The surface this binder covers is formed by a helix near the target's C terminus, together with a short neighbouring helical stretch and nearby loops. It mixes hydrophobic side chains with charged ones. The target is a toprim domain-containing protein from Acinetobacter, possibly just one domain of it, and the binder is a 64-residue miniprotein.

Target sequence: MVSLRHHLHGRLFNPDLYNNIVVDEENQILTVYLHNLSGQIVGYQKYNPNSEDKTGKDPKNTRYFTYRTPGQNAVWGLEFLDSDRPELFIVEGIFKASVLHLLGFNAIAILTSSPSPSLLNWIYTLPYQAIAIGDADKAGENLVRKIGQGATSPKDLDLMGPEEIVNFAIKQFLKAGRSNASKHLI

Starting binder sequence: LNLFAKPKEVSDEEIRKVYEKIVKEYGEENEEIYSFIKLFLERGVPDEEIVKILVEALRSARED

This is the structural model for those sequences.
Amino acid sequence: MVSLRHHLHGRLFNPDLYNNIVVDEENQILTVYLHNLSGQIVGYQKYNPNSEDKTGKDPKNTRYFTYRTPGQNAVWGLEFLDSDRPELFIVEGIFKASVLHLLGFNAIAILTSSPSPSLLNWIYTLPYQAIAIGDADKAGENLVRKIGQGATSPKDLDLMGPEEIVNFAIKQFLKAGRSNASKHLI
Amino acid sequence: LNLFAKPKEVSDEEIRKVYEKIVKEYGEENEEIYSFIKLFLERGVPDEEIVKILVEALRSARED
């Protein structure tokens, strides 16, 4: 059996980038902590790569289990944000966000394709250009529509080569900047 | 691109040198690419490869 850290590297997730995670090698479970819009921990997601159960219902056995405090927006990746970067990519899942983090981009996973109005308002107030990268499906199209900028990727980001991901991401950022007539204010 | 390489420090002069090459090849200024030049240099991408990537991205964004 390969170590959980080795498995995570194969998923393009580098645990050394994050402080608010637990890599449980004994039980082979990754836990990531979720934050609300005020930066408080309000939930977690557990990832069990050895599970065949994709229902999300059994916290001990399901491949993904997500808990969030009722009534709270909960996102992952806030600790990675670099205030010196101009972009913020908005994605649904933690492994899509982690790929973007490895490339050096600001990204958060919002764990939904249908963000609430309060989450959208919060994203729009951030000092970043928010750009959705949706899965190539109806949910991903909805995410792009809700954020109002970005595109669905041609395939899952972990199936794209690094240069392909970079070209796609930079293209989406540059297109958003072209529609914003204030680029001379950078 | 080495996804797991640690970023290195990069000077403003190094960034400006690559920026000037991109402007020469693309044909116009676009200060929005400055942060991406920095990102690629920090990850050890050779100058000429950065130029190729960013000129292609600029052209592709214009076409869409």
């Amino acid at each position: 059996m390969v170590s959980l850290r080795h498995h995570l590297h194969g998923r393009l997730f580098n645990p050394d980038l994050y402080n608010n995670i637990v890599v449980d090698e004994e039980n082979q479970i990754l836990t990531v902590y979720l934050h609300n819009l005020s930066g408080q921990i309000v939930g977690y997601q557990k990832y069990n790569p050895n599970s065949e159960d994709k229902t999300g219902k059994d916290p001990k056995n399901t491949r993904y289990f997500t808990y969030r405090t009722p009534g709270q927006n909960a996102v992952w990746g806030l600790e990675f944000l670099d205030s010196d970067r101009p972009e913020l990519f908005i994605v649904e899942g933690i492994f899509k966000a982690s790929v973007l983090h490895l490339l050096g981009f600001n990204a958060i996973a919002i764990l939904t394709s249908s963000p609430s109005p309060s989450l959208l308002n919060w994203i729009y107030t951030l000092p970043y250009q928010a750009i959705a990268i949706g899965d190539a499906d109806k949910a991903g199209e909805n995410l792009v529509r809700k954020i109002g900028q970005g595109a669905t990727s041609p395939k899952d980001l972990d199936l794209m080569g690094p240069e392909e991901i970079v070209n796609f991401a930079i293209k989406q950022f540059l297109k958003a900047g072209r529609s914003n007539a204030s680029k001379h204010l950078i | 691109l080495n996804l797991f390489a640690k970023p290195k420090e990069v000077s403003d002069e190094e960034i400006r040198k690559v920026y000037e090459k991109i402007v020469k090849e693309y044909g116009e200024e676009n200060e929005e690419i400055y942060s991406f030049i920095k990102l690629f240099l920090e990850r050890g991408v050779p100058d000429e490869e950065i130029v190729k990537i960013l000129v292609e991205a600029l052209r592709s964004a214009r076409e869409d």

All structures and outcomes here are computed, with the effect of each change inferred from a predicted interface rather than measured.

At the start, the binder's second and third helices lay F36, L39, F40, L54, A57 and L58 against a patch that includes the target's F105, V166, I170, F173 and L174. Its N-terminal loop reaches the target's L102 and P162. Substitutions always refer to the binder, and each mutant is built on and compared with the incumbent, the best design so far.

The binder is first changed by L to M at position 1, L to E at position 3, S to E at position 35 and E to F at position 49. What follows for predicted binding is severe impairment. No reliable pose emerges, so only the old contacts offer clues. Binder L3 lay among the target's L12, L102, L103 and P162, a greasy setting for a carboxylate, while S35 hydrogen-bonded to target R85. Either substitution could be costly, but neither is tested alone.

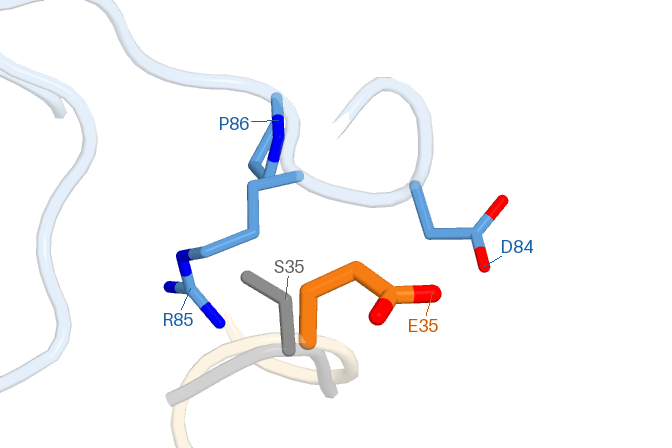
S to E at position 35 near the target's D84, R85 and P86, with the old side chain gray, the new one orange and target residues blue. Throughout, dashed lines are the polar contacts of just the one model drawn; the text counts only contacts that most of the models share.

Once K to R at position 52 is introduced, the predicted interaction strengthens. The lysine, in the third helix, had no stable partner, whereas the arginine forms a salt bridge with target E163. Its broad guanidinium group probably reaches and holds the carboxylate more readily. This mutant becomes the incumbent.

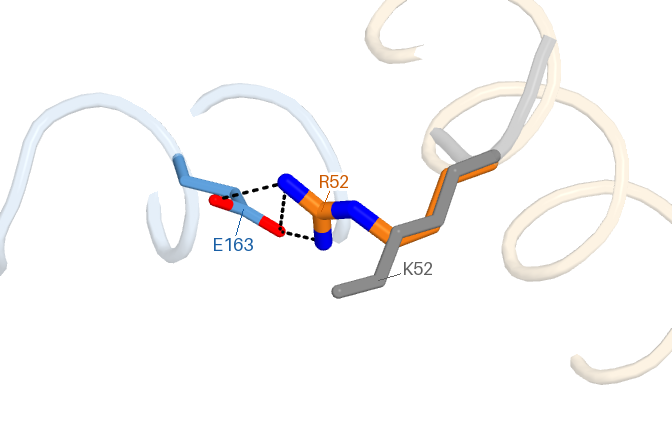
K to R at position 52, with target E163.

The next mutant combines F to N at position 4, Y to L at position 34, R to E at position 62 and E to A at position 63. Its modelled engagement with the target intensifies, and all four substitutions are kept. The contacts do not explain why. Binder F4 gives up its packing against the target's H9, N14 and L102, and L3 loses target L12. Positions 34 and 63 have no lasting contact before or after, and position 62 still only grazes target R178. The packing of F4 appears dispensable in this combination.

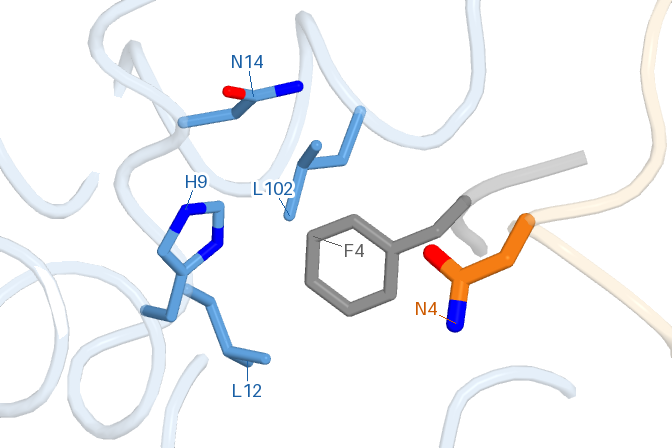
F to N at position 4, with the target's H9, L12, N14 and L102.

The binder is changed by K to M at position 21, E to G at position 32 and I to L at position 53, with no net effect on predicted binding. Position 21 stays off the interface. Glycine gives up most of the glutamate's packing on target F173, while L53 settles against target E163 and binder I33 gains target L174. Small losses and gains may cancel, and the incumbent stays.

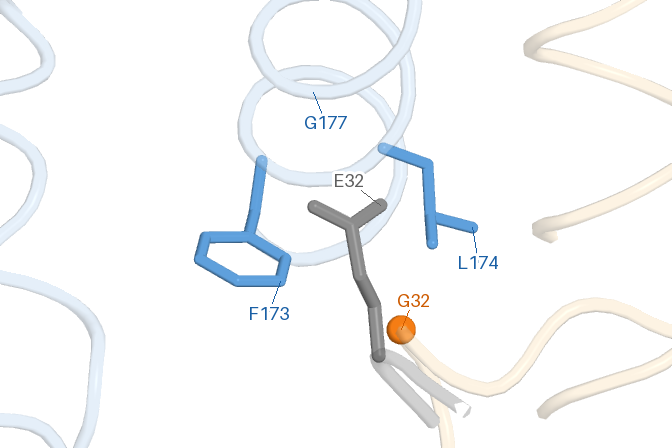
E to G at position 32, with the target's F173, L174 and G177.

Once A to P at position 5, Y to F at position 26 and N to D at position 30 are introduced, the computed interaction strengthens. P5 has no steady contact, though proline may stiffen the N-terminal loop. F26 and D30 now both brush target R178, and the aspartate's negative charge could suit that arginine. These light contacts cannot settle which substitution helps, and all three pass into the new incumbent.

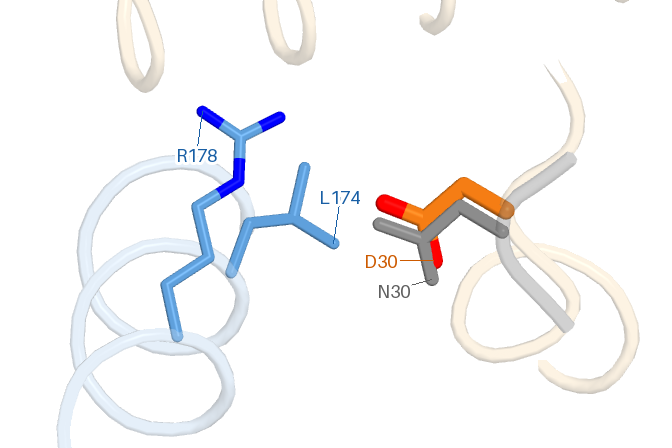
N to D at position 30, with the target's L174 and R178.

With E to G at position 32, F to W at position 40 and D to Q at position 64, predicted engagement fades sharply. Tryptophan meets the same target residues as phenylalanine, V166 and I170, but its bulk may shift the binder, whose L1 loses target P162. Neutral Q64 gives up the aspartate's salt bridges to the target's K171 and K175. Since G32 was tolerated in an earlier combination, the other two substitutions are the likelier causes. The incumbent is retained.

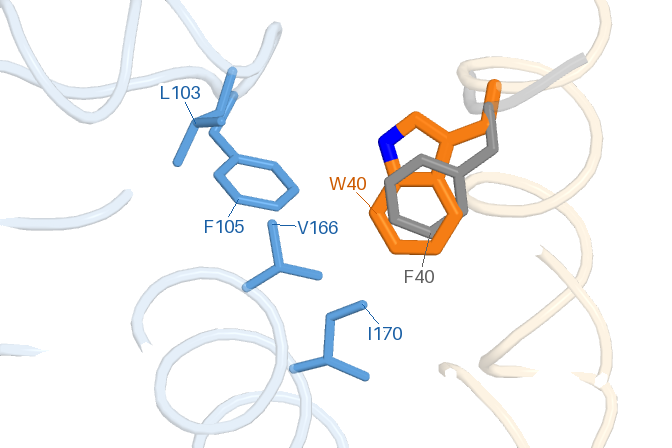
F to W at position 40, with the target's L103, F105, V166 and I170.

The binder is changed by E to S at position 32, S to D at position 35, L to M at position 54 and L to G at position 58. Predicted binding suffers heavily, and the mutant is set aside. It cannot be placed on the target with confidence. The leucines had covered the target's I170 and L174, and glycine both removes a hydrophobic side chain and tends to destabilize a helix. That is a plausible cause, although the changes beside the target's F173 and P86 may contribute.

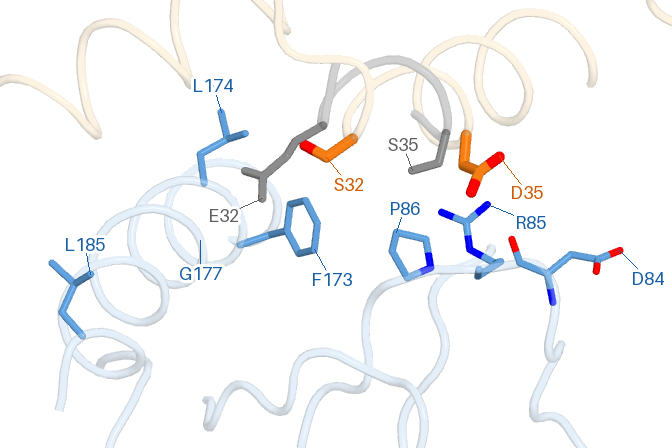
S to D at position 35 and E to S at position 32, with target residues including R85, P86 and F173.

Once L to F at position 58 is introduced alone, the predicted interaction weakens greatly. Phenylalanine still rests on target L174, but binder A61 loses its contact with that residue. Both side chains are hydrophobic, so the problem is probably shape: a flat, rigid ring may not fit where branched leucine does. The incumbent keeps L58.

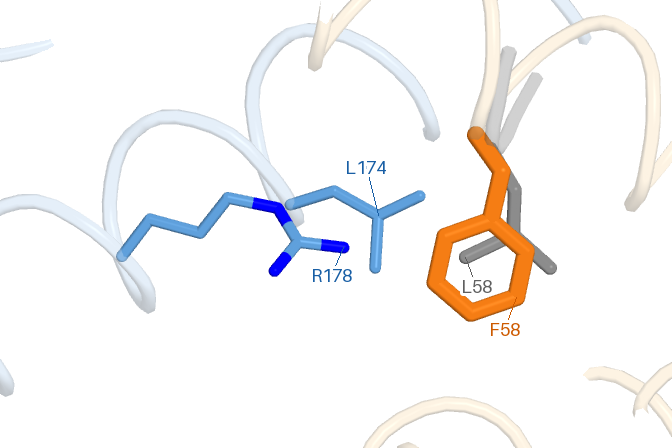
L to F at position 58, with the target's L174 and R178.

For the mutant carrying E to Y at position 32, I to L at position 33 and A to L at position 57, computed engagement falls steeply. Y32 adds contact with target P86, L57 adds target N167, and binder E28 gains a salt bridge to target R178. However, position 33 loosens on target L174, binder L1 loses target E163, and L39 loses target R85. One reading is that the larger side chains push the binder out of its seat, so that new contacts come with a poorer fit. None of the three is kept.

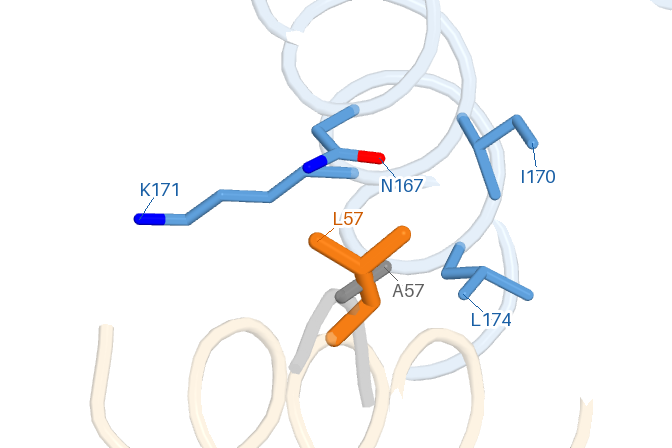
A to L at position 57, with the target's N167, I170, K171 and L174.

The binder is changed by V to L at position 45, and predicted binding is essentially unaffected. This residue lies in the loop between the second and third helices, where neither side chain holds a contact with the target. The incumbent stands.

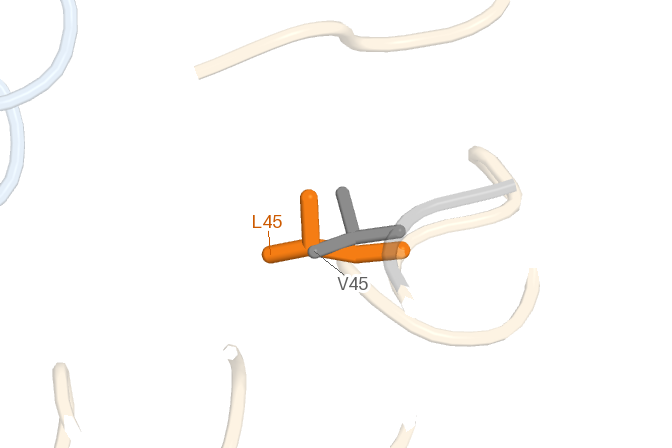
V to L at position 45, with no target residue close enough to draw.

Once S to D at position 60 is introduced, the modelled interaction weakens. Serine hydrogen-bonded to target K171, whereas aspartate still lies against that lysine but bonds to target N167 instead. A nearby opposite charge does not guarantee a salt bridge. The exchange seems unfavorable in this background, and serine stays.

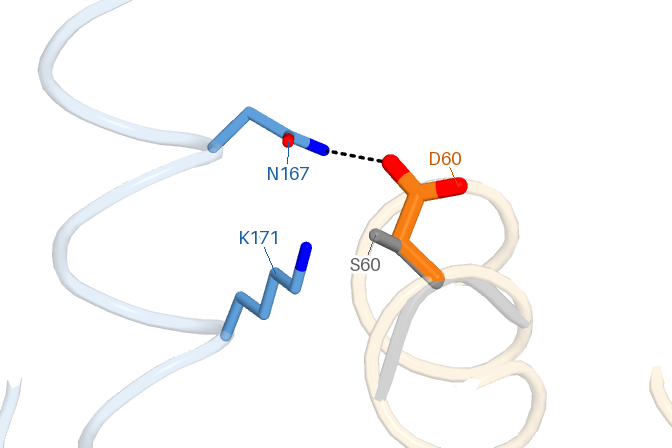
S to D at position 60, with the target's N167 and K171.

With E to Q at position 32, predicted engagement remains steady. Glutamine preserves the packing on target F173 and also reaches target L174. The negative charge therefore seems unimportant here, and the incumbent is unchanged.

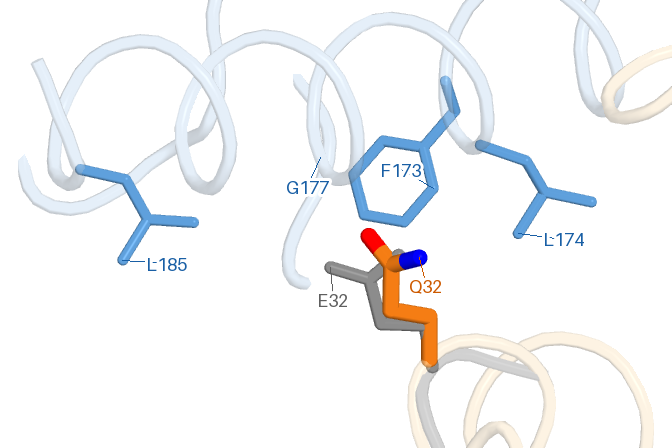
E to Q at position 32, with the target's F173, L174, G177 and L185.

The binder is changed by F to S at position 36, R to Y at position 52 and L to W at position 58. The predicted result is a large impairment, and the mutant is dropped. No trustworthy pose remains. Serine cannot replace a ring that spanned the target's F105, I170 and F173, tyrosine lacks the charge to pair with target E163, and tryptophan is even bulkier than the phenylalanine tried at 58. Any of these could account for the loss.

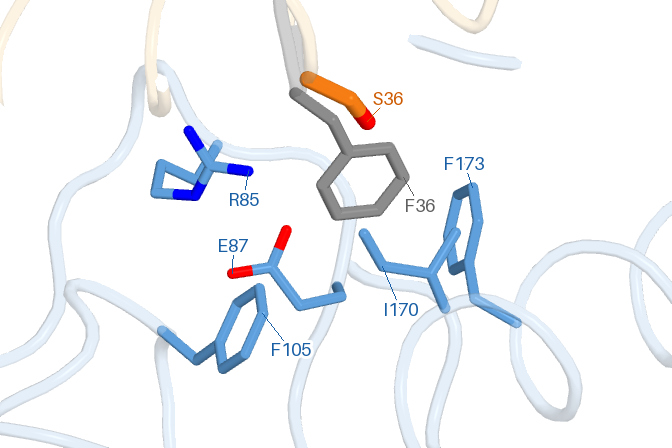
F to S at position 36, with the mutant laid onto the earlier design's pose beside target residues including F105, I170 and F173.

Once E to G at position 32, I to L at position 53 and S to D at position 60 are introduced together, the predicted interaction persists about unaltered. G32 only skims the target's F173 and L174, L53 meets target E163 as isoleucine did, and D60 again bonds to target N167. The cost of D60 evidently depends on context, though the contacts do not show what offsets it. Binder A61 also loses target L174 here, so that loss alone is unlikely to explain the result with F58. The incumbent remains.

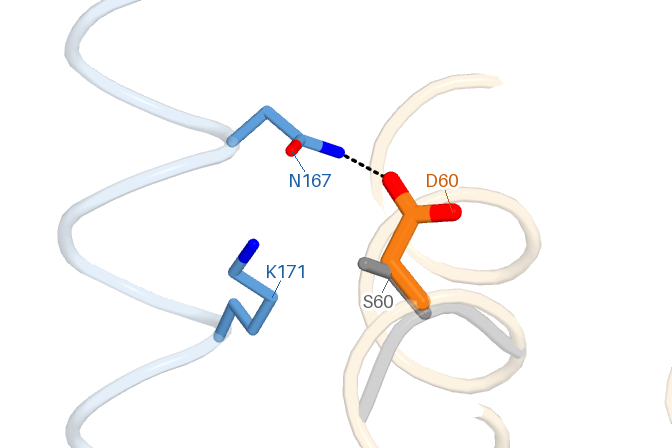
S to D at position 60, with the target's N167 and K171.

With L to M at position 39, E to V at position 56 and D to H at position 64, expected engagement fades markedly. Methionine keeps the leucine's contacts with the target's R85, G104 and F105, and valine removes a negative charge near target E163. Histidine, however, forfeits the salt bridges to the target's K171 and K175. Both mutants that replace D64 fare much worse, which implicates its charge, although neither isolates it.

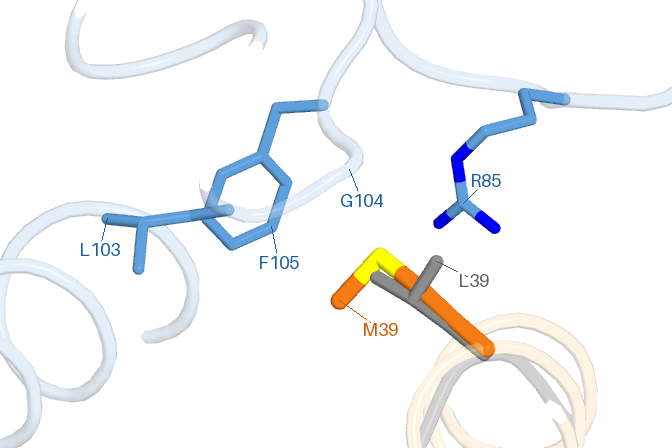
L to M at position 39, with the target's R85, L103, G104 and F105.

The best design overall is thus the incumbent, which has a confidently modelled interface and is predicted to bind far better than the start. It carries N4, P5, F26, D30, L34, R52, E62 and A63.

Final binder sequence: LNLNPKPKEVSDEEIRKVYEKIVKEFGEEDEEILSFIKLFLERGVPDEEIVRILVEALRSAEAD

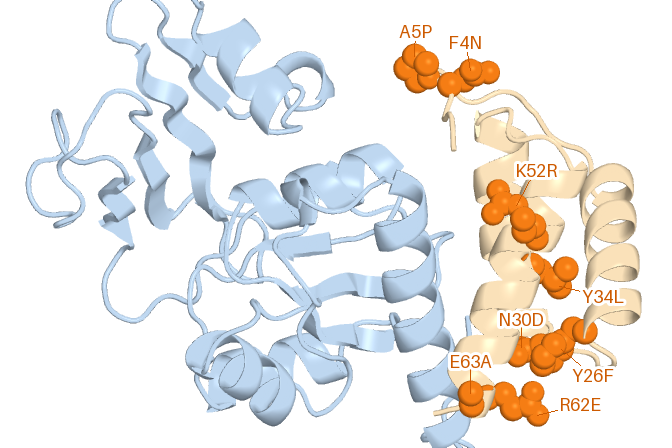
The whole final complex, with the target pale blue, the binder pale orange and side chains that differ from the start as orange spheres.

The predictions favor a closely fitted hydrophobic core, with binder F36, L39, F40, L54, A57 and L58 covering the target's F105, V166, I170, F173 and L174. Leucine at 58 has the most direct support, while the others are backed by their contacts and by mutants with several substitutions. Around this core, they favor arginine at 52 for target E163, probably an acid at 64 for the target's K171 and K175, and serine at 35 and 60, beside the target's R85 and K171 respectively. Positions 32, 45 and 53 tolerate some variation, and position 4 need not be aromatic. The predictions argue against an aromatic ring at 58 and, less directly, against enlarging 40 or 57, shrinking 36 or 58, or removing the charge at 52 or 64.